The target was a class I SAM-dependent methyltransferase from Cyanophyceae.

Target sequence: MSILDLGCGNGSFSHIIAQAGYEVTGVDDSPSGIKFAQQTYSNCQFIQESIYDISPEKLGKKFDIIVAIDVIEHLFYPKELAKVAKKCLNSDGYLIVTTPYHGYWKNLALSIMGKWDQHLTVLWDGGHIKFFSIATLTELLKSQGFSNINFKFAGRLPFLWKDMICYSHI

Starting minibinder sequence: SEKMKIVQLIIKILDARAFMLFLPFQLKKLKEAYEAGDKERYEEILSAILKYYRVVEKETREVFFPNQ

Computed backbone of the complex, before any changes:
Amino acid sequence: MSILDLGCGNGSFSHIIAQAGYEVTGVDDSPSGIKFAQQTYSNCQFIQESIYDISPEKLGKKFDIIVAIDVIEHLFYPKELAKVAKKCLNSDGYLIVTTPYHGYWKNLALSIMGKWDQHLTVLWDGGHIKFFSIATLTELLKSQGFSNINFKFAGRLPFLWKDMICYSHI
Amino acid sequence: SEKMKIVQLIIKILDARAFMLFLPFQLKKLKEAYEAGDKERYEEILSAILKYYRVVEKETREVFFPNQ
Repeated sequence: MSILDLGCGNGSFSHIIAQAGYEVTGVDDSPSGIKFAQQTYSNCQFIQESIYDISPEKLGKKFDIIVAIDVIEHLFYPKELAKVAKKCLNSDGYLIVTTPYHGYWKNLALSIMGKWDQHLTVLWDGGHIKFFSIATLTELLKSQGFSNINFKFAGRLPFLWKDMICYSHI
Repeated sequence: SEKMKIVQLIIKILDARAFMLFLPFQLKKLKEAYEAGDKERYEEILSAILKYYRVVEKETREVFFPNQ
């Protein structure tokens, strides 16, 4: 079972997946992140490359599962993540995307508590620029040919979850 | 299925991360309740911290400090 970690950063998540017994390749465009990952974790392969520029030819293989943890909310071109994943997946492969959860009750709570400024990350260069809901992430993935789209959640409190985990296949 | 094993691993990591972000805020509230002498609020906040810790502790230890 081969797994691609899109936007692996310093490689810590890739390492955890590899310890679970999976063959892991991490990709990130950060030179310092990839250098740290390569020096720190020997149980994964790490490649410095933009997620927009990867292909099966550059990676030397396709993958059974692609994970993109906290990547899509930072992208000017979020559809390109889905397109790249589709190119790099084996038949019947799965794409797993995580991003902060947004729903009616959570957004109302943010408004009541006056927490929008902290949540929008406007003072952070490279912060969150896309704010997905279940509906909008589903629409994006469907538009790019993914099906069987399902959600799980993390960060304890129903309807106020911190993160959503979307998995789908081609 | 293998995909669900990976999804469950991601949930454990994100739960642990959410707890680590939650804790400093709640510790500040706990200190404020203690300094105010508000025993009921102090115990309520402490109970919430411990409940959240118990939920995440067992399953996240293997993620952050693996020995397998």

All structures and effects on binding described here were computed, and none was tested by experiment.

## Variant 1: Q26A

The first edit, Q26A, replaced a glutamine in the binder's first helix that had no persistent contact with the target. The variant ranked better than the starting design and became the reference for further edits. Alanine made no lasting contact either. Binder I11 gained a contact with target A154, but nothing at the edited site explained the improvement.

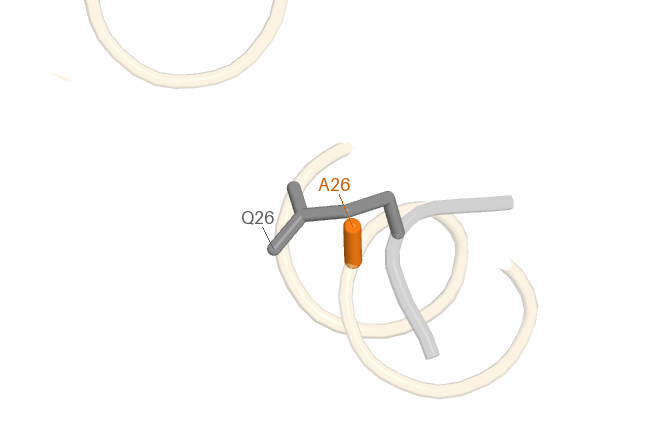
Q26A is shown with the old side chain in gray and the new in orange; target residues, blue in other close-ups, are too distant to appear. The close-ups each come from a single predicted structure, whose polar contacts are dashed; the description keeps to bonds found in a majority of the models.

## Variant 2: A18Q

A18Q lengthened a first-helix residue that lay against target G155. Predicted affinity was essentially unchanged, and alanine was kept. The glutamine met target A154 and D163 in a shifted pose, in which binder K3 gained a salt bridge to target D64 and binder E2 lost its hydrogen bond to target Y22. These gains and losses may have canceled.

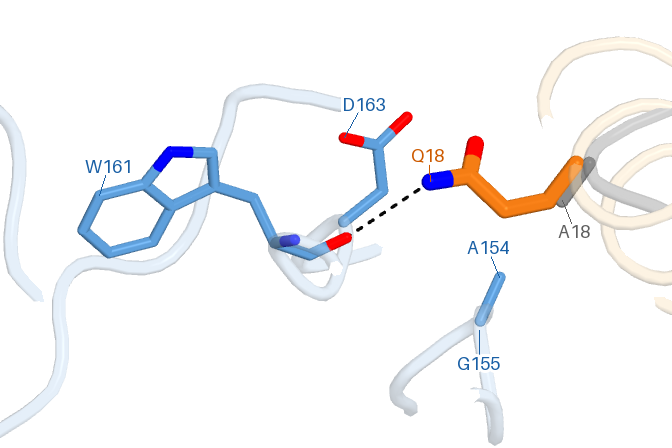
A18Q is shown with target A154, G155, W161 and D163, the old binder overlaid on the new pose.

## Variant 3: I11E

I11E put a charge in the first helix, where isoleucine had touched target K152, A154 and I165. The variant ranked level with the reference and was set aside. Glutamate stayed against target I165 and formed a salt bridge with K152, which plausibly made up for the loss of nonpolar contact.

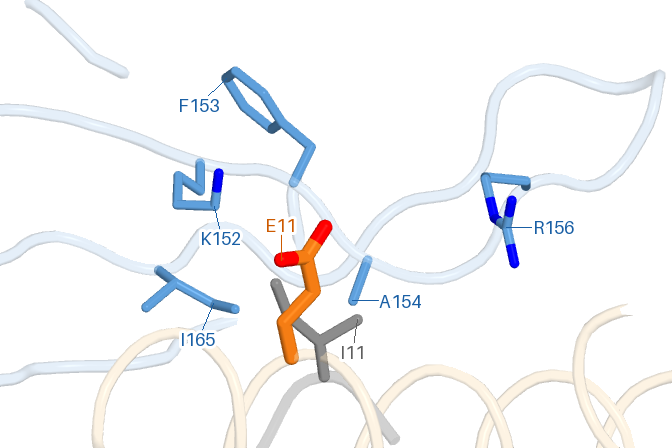
I11E appears beside target K152, F153, A154, R156 and I165.

## Variant 4: F22Q

F22Q exchanged a first-helix phenylalanine, which rested on target L157, for a flexible, polar glutamine. This variant scored far above the reference and replaced it.

The glutamine fitted against G155, L157, L160 and W161 in a target loop and hydrogen-bonded to the backbone of L157 and W161. An amide can both donate and accept hydrogen bonds, so it probably satisfied exposed backbone groups that a phenyl ring could not. The pose also shifted, pairing binder K3 with target D64. That pairing had accompanied A18Q without a net benefit, making the loop contacts the likelier source of the gain.

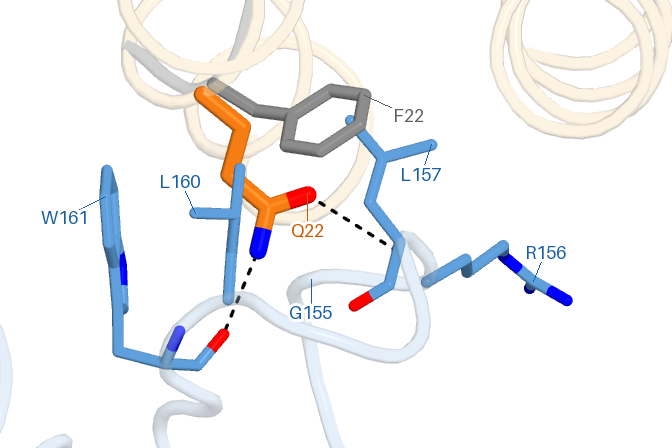
F22Q is shown with target G155, R156, L157, L160 and W161, the old binder overlaid on the new pose.

## Variant 5: I11Y

I11Y introduced an aromatic ring where the binder's isoleucine now contacted target K152, I165 and Y167. The variant ranked worse, so isoleucine stayed. Tyrosine lay against target K152, A154 and I165 and hydrogen-bonded to R156, but binder K3 lost its links to target D64 and the S91 backbone. Since the smaller glutamate had been tolerated, albeit in the earlier pose, the ring's bulk may have disturbed the seating of the helix.

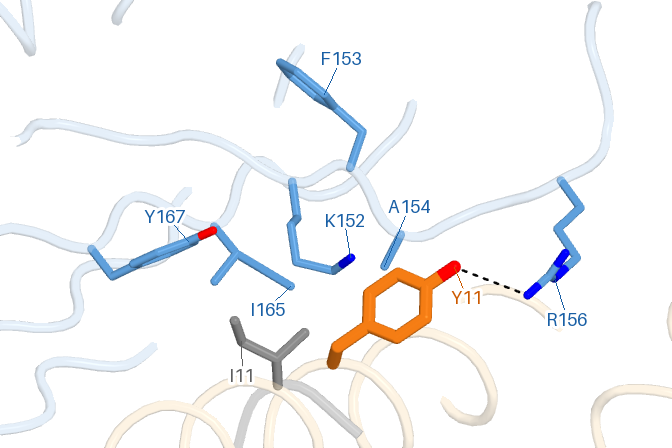
I11Y is drawn among target K152, A154, R156, I165 and Y167.

## Variant 6: I13L

I13L moved the branch point of a first-helix side chain that sat against F13, I16 and I17 of a target helix. Predicted affinity was higher, and the edit joined Q26A and F22Q in the reference. Leucine touched the same residues, so the contacts alone did not explain the gain. It may have fitted this nonpolar patch more comfortably, and it generally suits a helix better than β-branched isoleucine does.

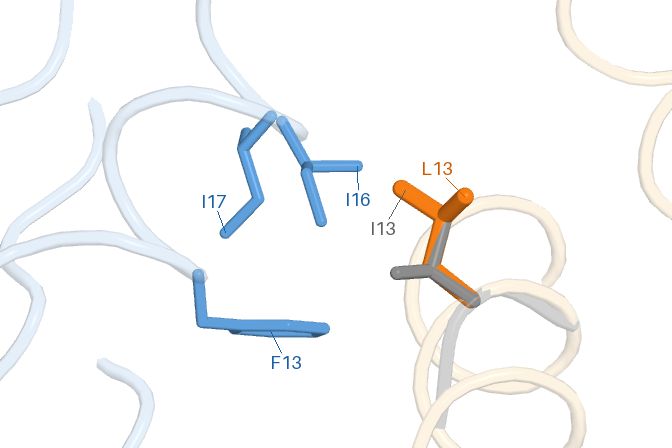
I13L is shown against target F13, I16 and I17.

## Variant 7: E2K

E2K reversed a charge near the binder's N terminus, where glutamate touched target M1. The ranking hardly moved, and the edit was dropped. Lysine kept that contact, while binder L9 lost target A20. Neither side chain formed a salt bridge to the target, which may be why the sign of the charge mattered little.

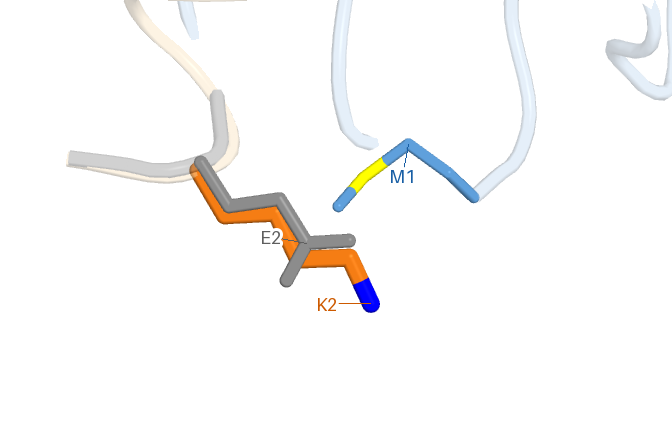
E2K appears next to target M1.

## Variant 8: E2I

E2I replaced the same glutamate beside target M1 with a nonpolar residue. The variant scored about even with the reference and was not retained. Isoleucine only grazed the methionine, and binder L9 again lost target A20. The position seemed to offer little opportunity to bury a hydrophobic group.

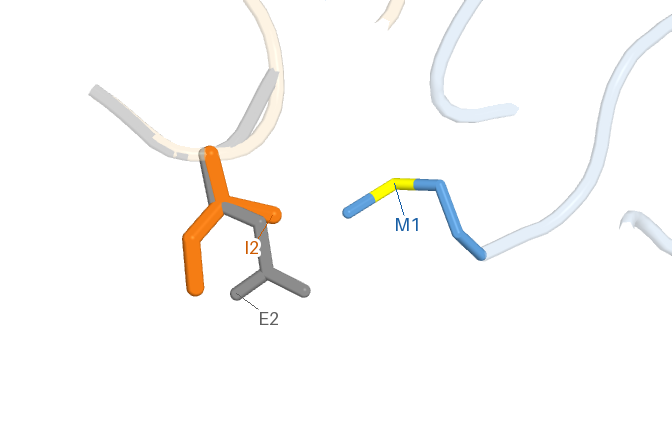
E2I is shown with target M1.

## Variant 9: K3L

K3L removed a first-helix lysine that contacted target M1 and Y94, formed the salt bridge with D64, and hydrogen-bonded to the backbone of S91 and D92. The variant ranked lower, and lysine was kept. Leucine found nonpolar partners in target Y94, I96 and Y167, and binder E2 regained its hydrogen bond to target Y22. These apparently could not replace an amino group that engaged both a carboxylate and the backbone of a loop.

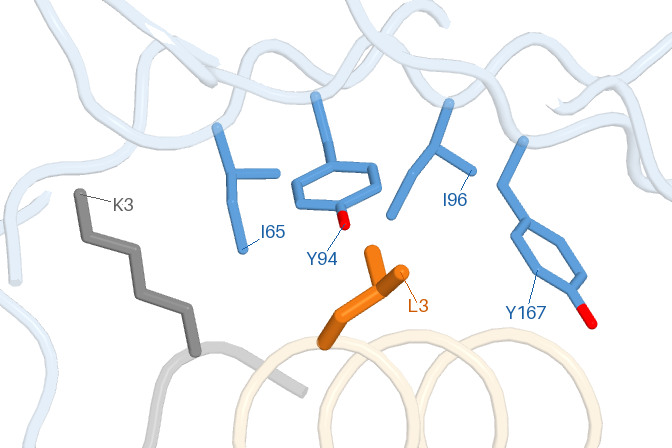
K3L is shown with target I65, Y94, I96 and Y167, the old binder overlaid on the new pose.

## Variant 10: V55I

In the binder's second helix, V55I enlarged a valine that leaned on target R156. Predicted affinity stayed about the same, leaving the reference in place. Isoleucine touched the same arginine and found no further partner, so its extra carbon probably added little.

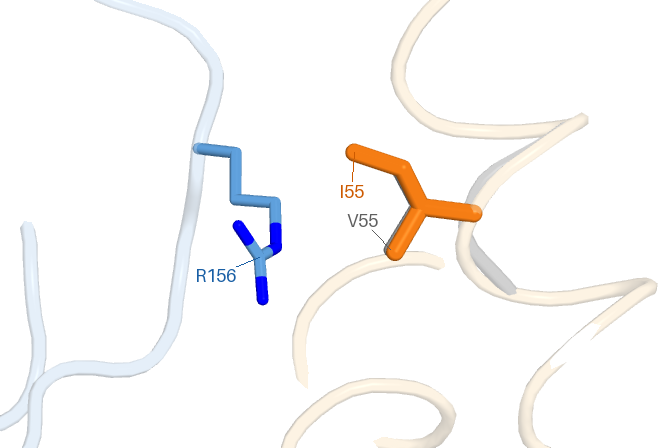
V55I is drawn beside target R156.

## Variant 11: V7Y

V7Y substituted tyrosine for a first-helix valine seated among target strand residues I65, Y94, I96 and Y167. The variant scored far below the reference and was discarded.

Tyrosine retained target I96 and Y167, reached K152 and I165, and hydrogen-bonded to the I165 backbone, but it no longer touched I65 or Y94. Binder K3 also lost its bonds to target D64 and S91. The ring was probably too large for the space that valine filled, and the new hydrogen bonds here and from binder D15 to target G155 did not appear to repay the disruption.

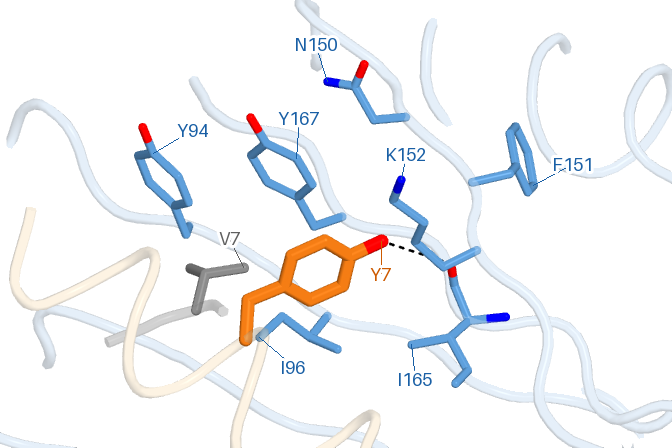
V7Y appears among target Y94, I96, K152, I165 and Y167.

## Variant 12: Y52F

Y52F took the hydroxyl from a second-helix tyrosine that lay along target G155, R156 and L157 and hydrogen-bonded to the G155 backbone. The variant ranked alongside the reference, which kept its tyrosine. Phenylalanine preserved the packing without the hydrogen bond, and binder D15 gained contact with target R156. That bond therefore seemed to contribute little, as can happen when water is an equally good partner.

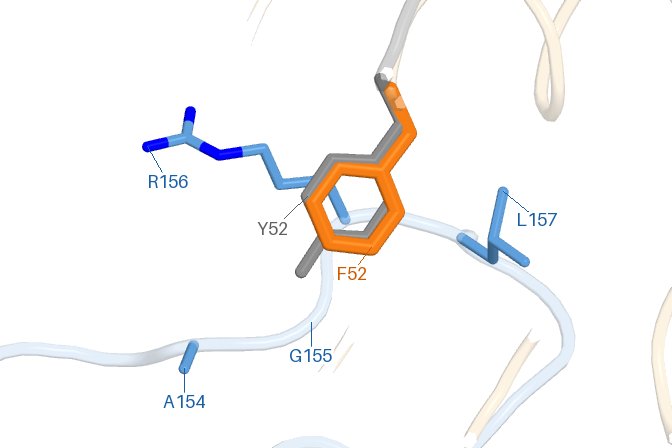
Y52F is shown with target A154, G155, R156 and L157.

## Variant 13: Q8D

Q8D placed an acid in the first helix, where glutamine only brushed target K152 and Y167. There was no appreciable change in rank, and the edit was not carried forward. Aspartate made no lasting target contact, perhaps because it was too short to pair with the lysine.

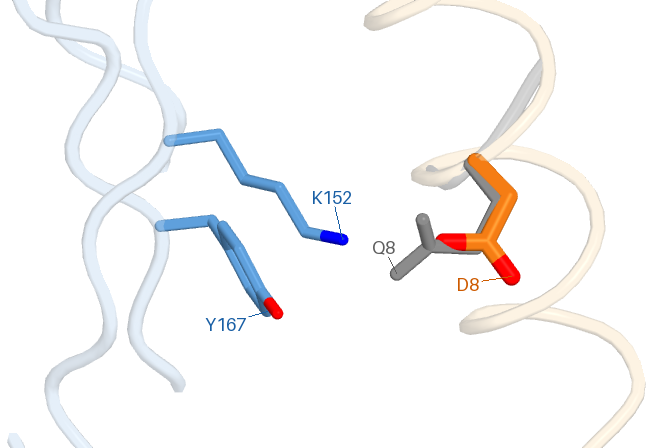
Q8D is drawn with target K152 and Y167.

## Variant 14: I49L

I49L altered a second-helix residue in marginal contact with target L157. It left predicted affinity much as it was, and isoleucine remained. Leucine's contact was just as slight, while binder A26 and K29 lost target F159 and L160, respectively. The same exchange had helped at binder position 13, but this side chain was probably too peripheral for its shape to matter.

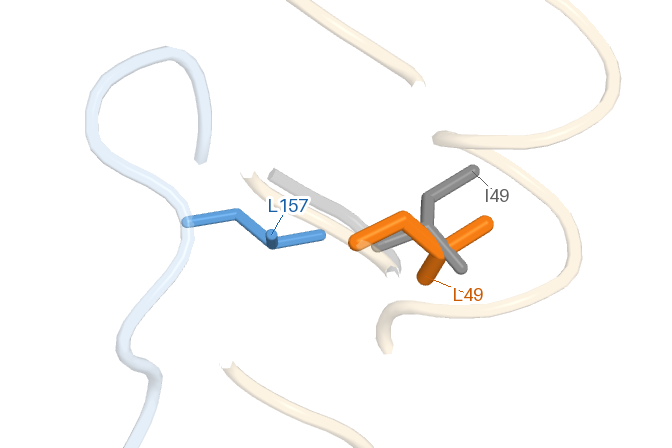
I49L appears near target L157.

## Variant 15: Y52V

Y52V removed the binder's aromatic ring from target G155, R156 and L157, along with its hydrogen bond to the G155 backbone. The variant scored on a par with the reference and was not adopted. Valine still reached target R156 and L157, though not G155. Taken with Y52F, this suggested that modest nonpolar contact was enough here.

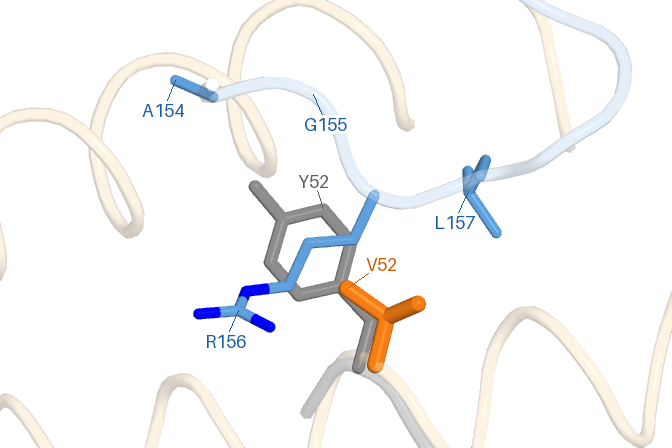
Y52V is shown beside target A154, G155, R156 and L157.

## Variant 16: E2F

E2F put an aromatic residue in place of the binder glutamate that touched target M1. The variant ranked about the same, and the reference stood. Phenylalanine found no stable partner, and binder L9 lost target A20. With acidic, basic, aliphatic and aromatic residues all ranking alike, this side chain appeared to contribute little to recognition.

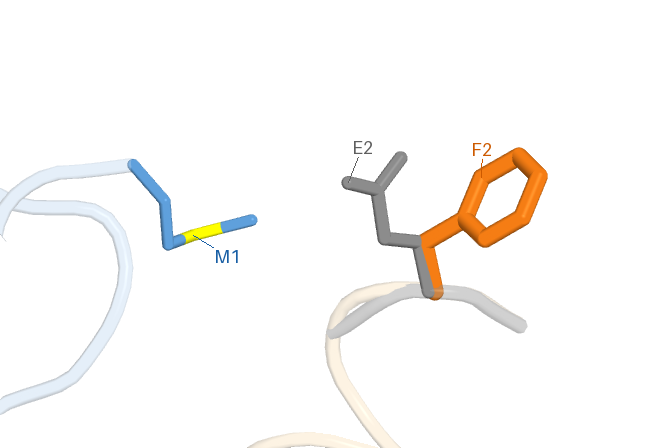
E2F is drawn with target M1.

## Variant 17: A26Y

A26Y enlarged the first-helix alanine, which by now touched target F159. Predicted affinity was little changed, and alanine was retained. Tyrosine contacted target L157, P158 and L160 and hydrogen-bonded to the P158 backbone. However, binder K29 lost target F159 and L160, and binder I45 also lost F159, so the ring may simply have traded its neighbors' contacts for its own.

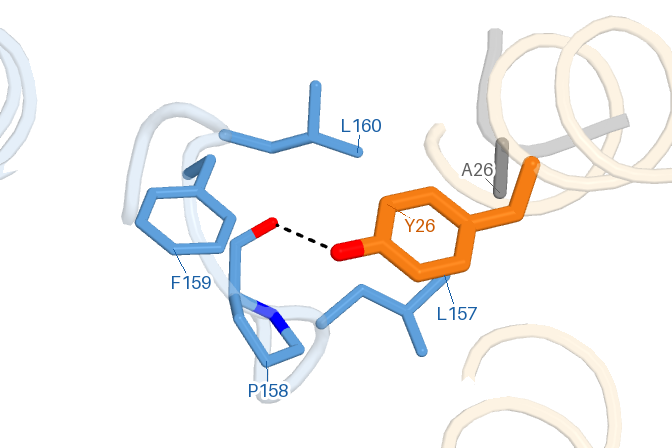
A26Y is shown with target L157, P158, F159 and L160.

## What the predictions favored

The best design carried Q26A, F22Q and I13L and ranked far better than the start.

Final sequence: SEKMKIVQLIIKLLDARAFMLQLPFALKKLKEAYEAGDKERYEEILSAILKYYRVVEKETREVFFPNQ

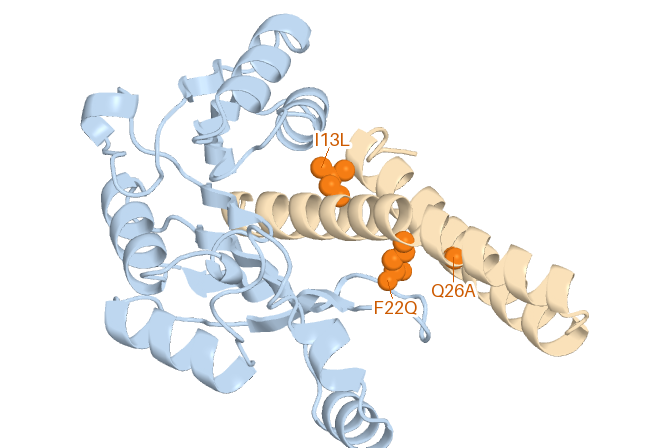
The final complex is shown with the target in pale blue, the binder in pale orange and the side chains that differ from the start as orange spheres.

The predictions favored a first helix with a nonpolar face, formed by binder I6, V7, I10, I11, L13 and L14, laid across the target's strands and the helix bearing target F13. Binder position 7 did far better with compact valine than with tyrosine, and position 13 preferred leucine to isoleucine. Polar anchors flanked this face: a lysine at binder position 3 for target D64 and the S91 and D92 backbone, and a glutamine at position 22 for the backbone of target L157 and W161.

Binder positions 2, 8, 49, 52 and 55 tolerated the replacements tried without benefiting, and at position 26 tyrosine offered no advantage over alanine. The choices to avoid, according to the models, were bulky tyrosine at binder position 7 or 11 and a nonpolar residue in place of either polar anchor.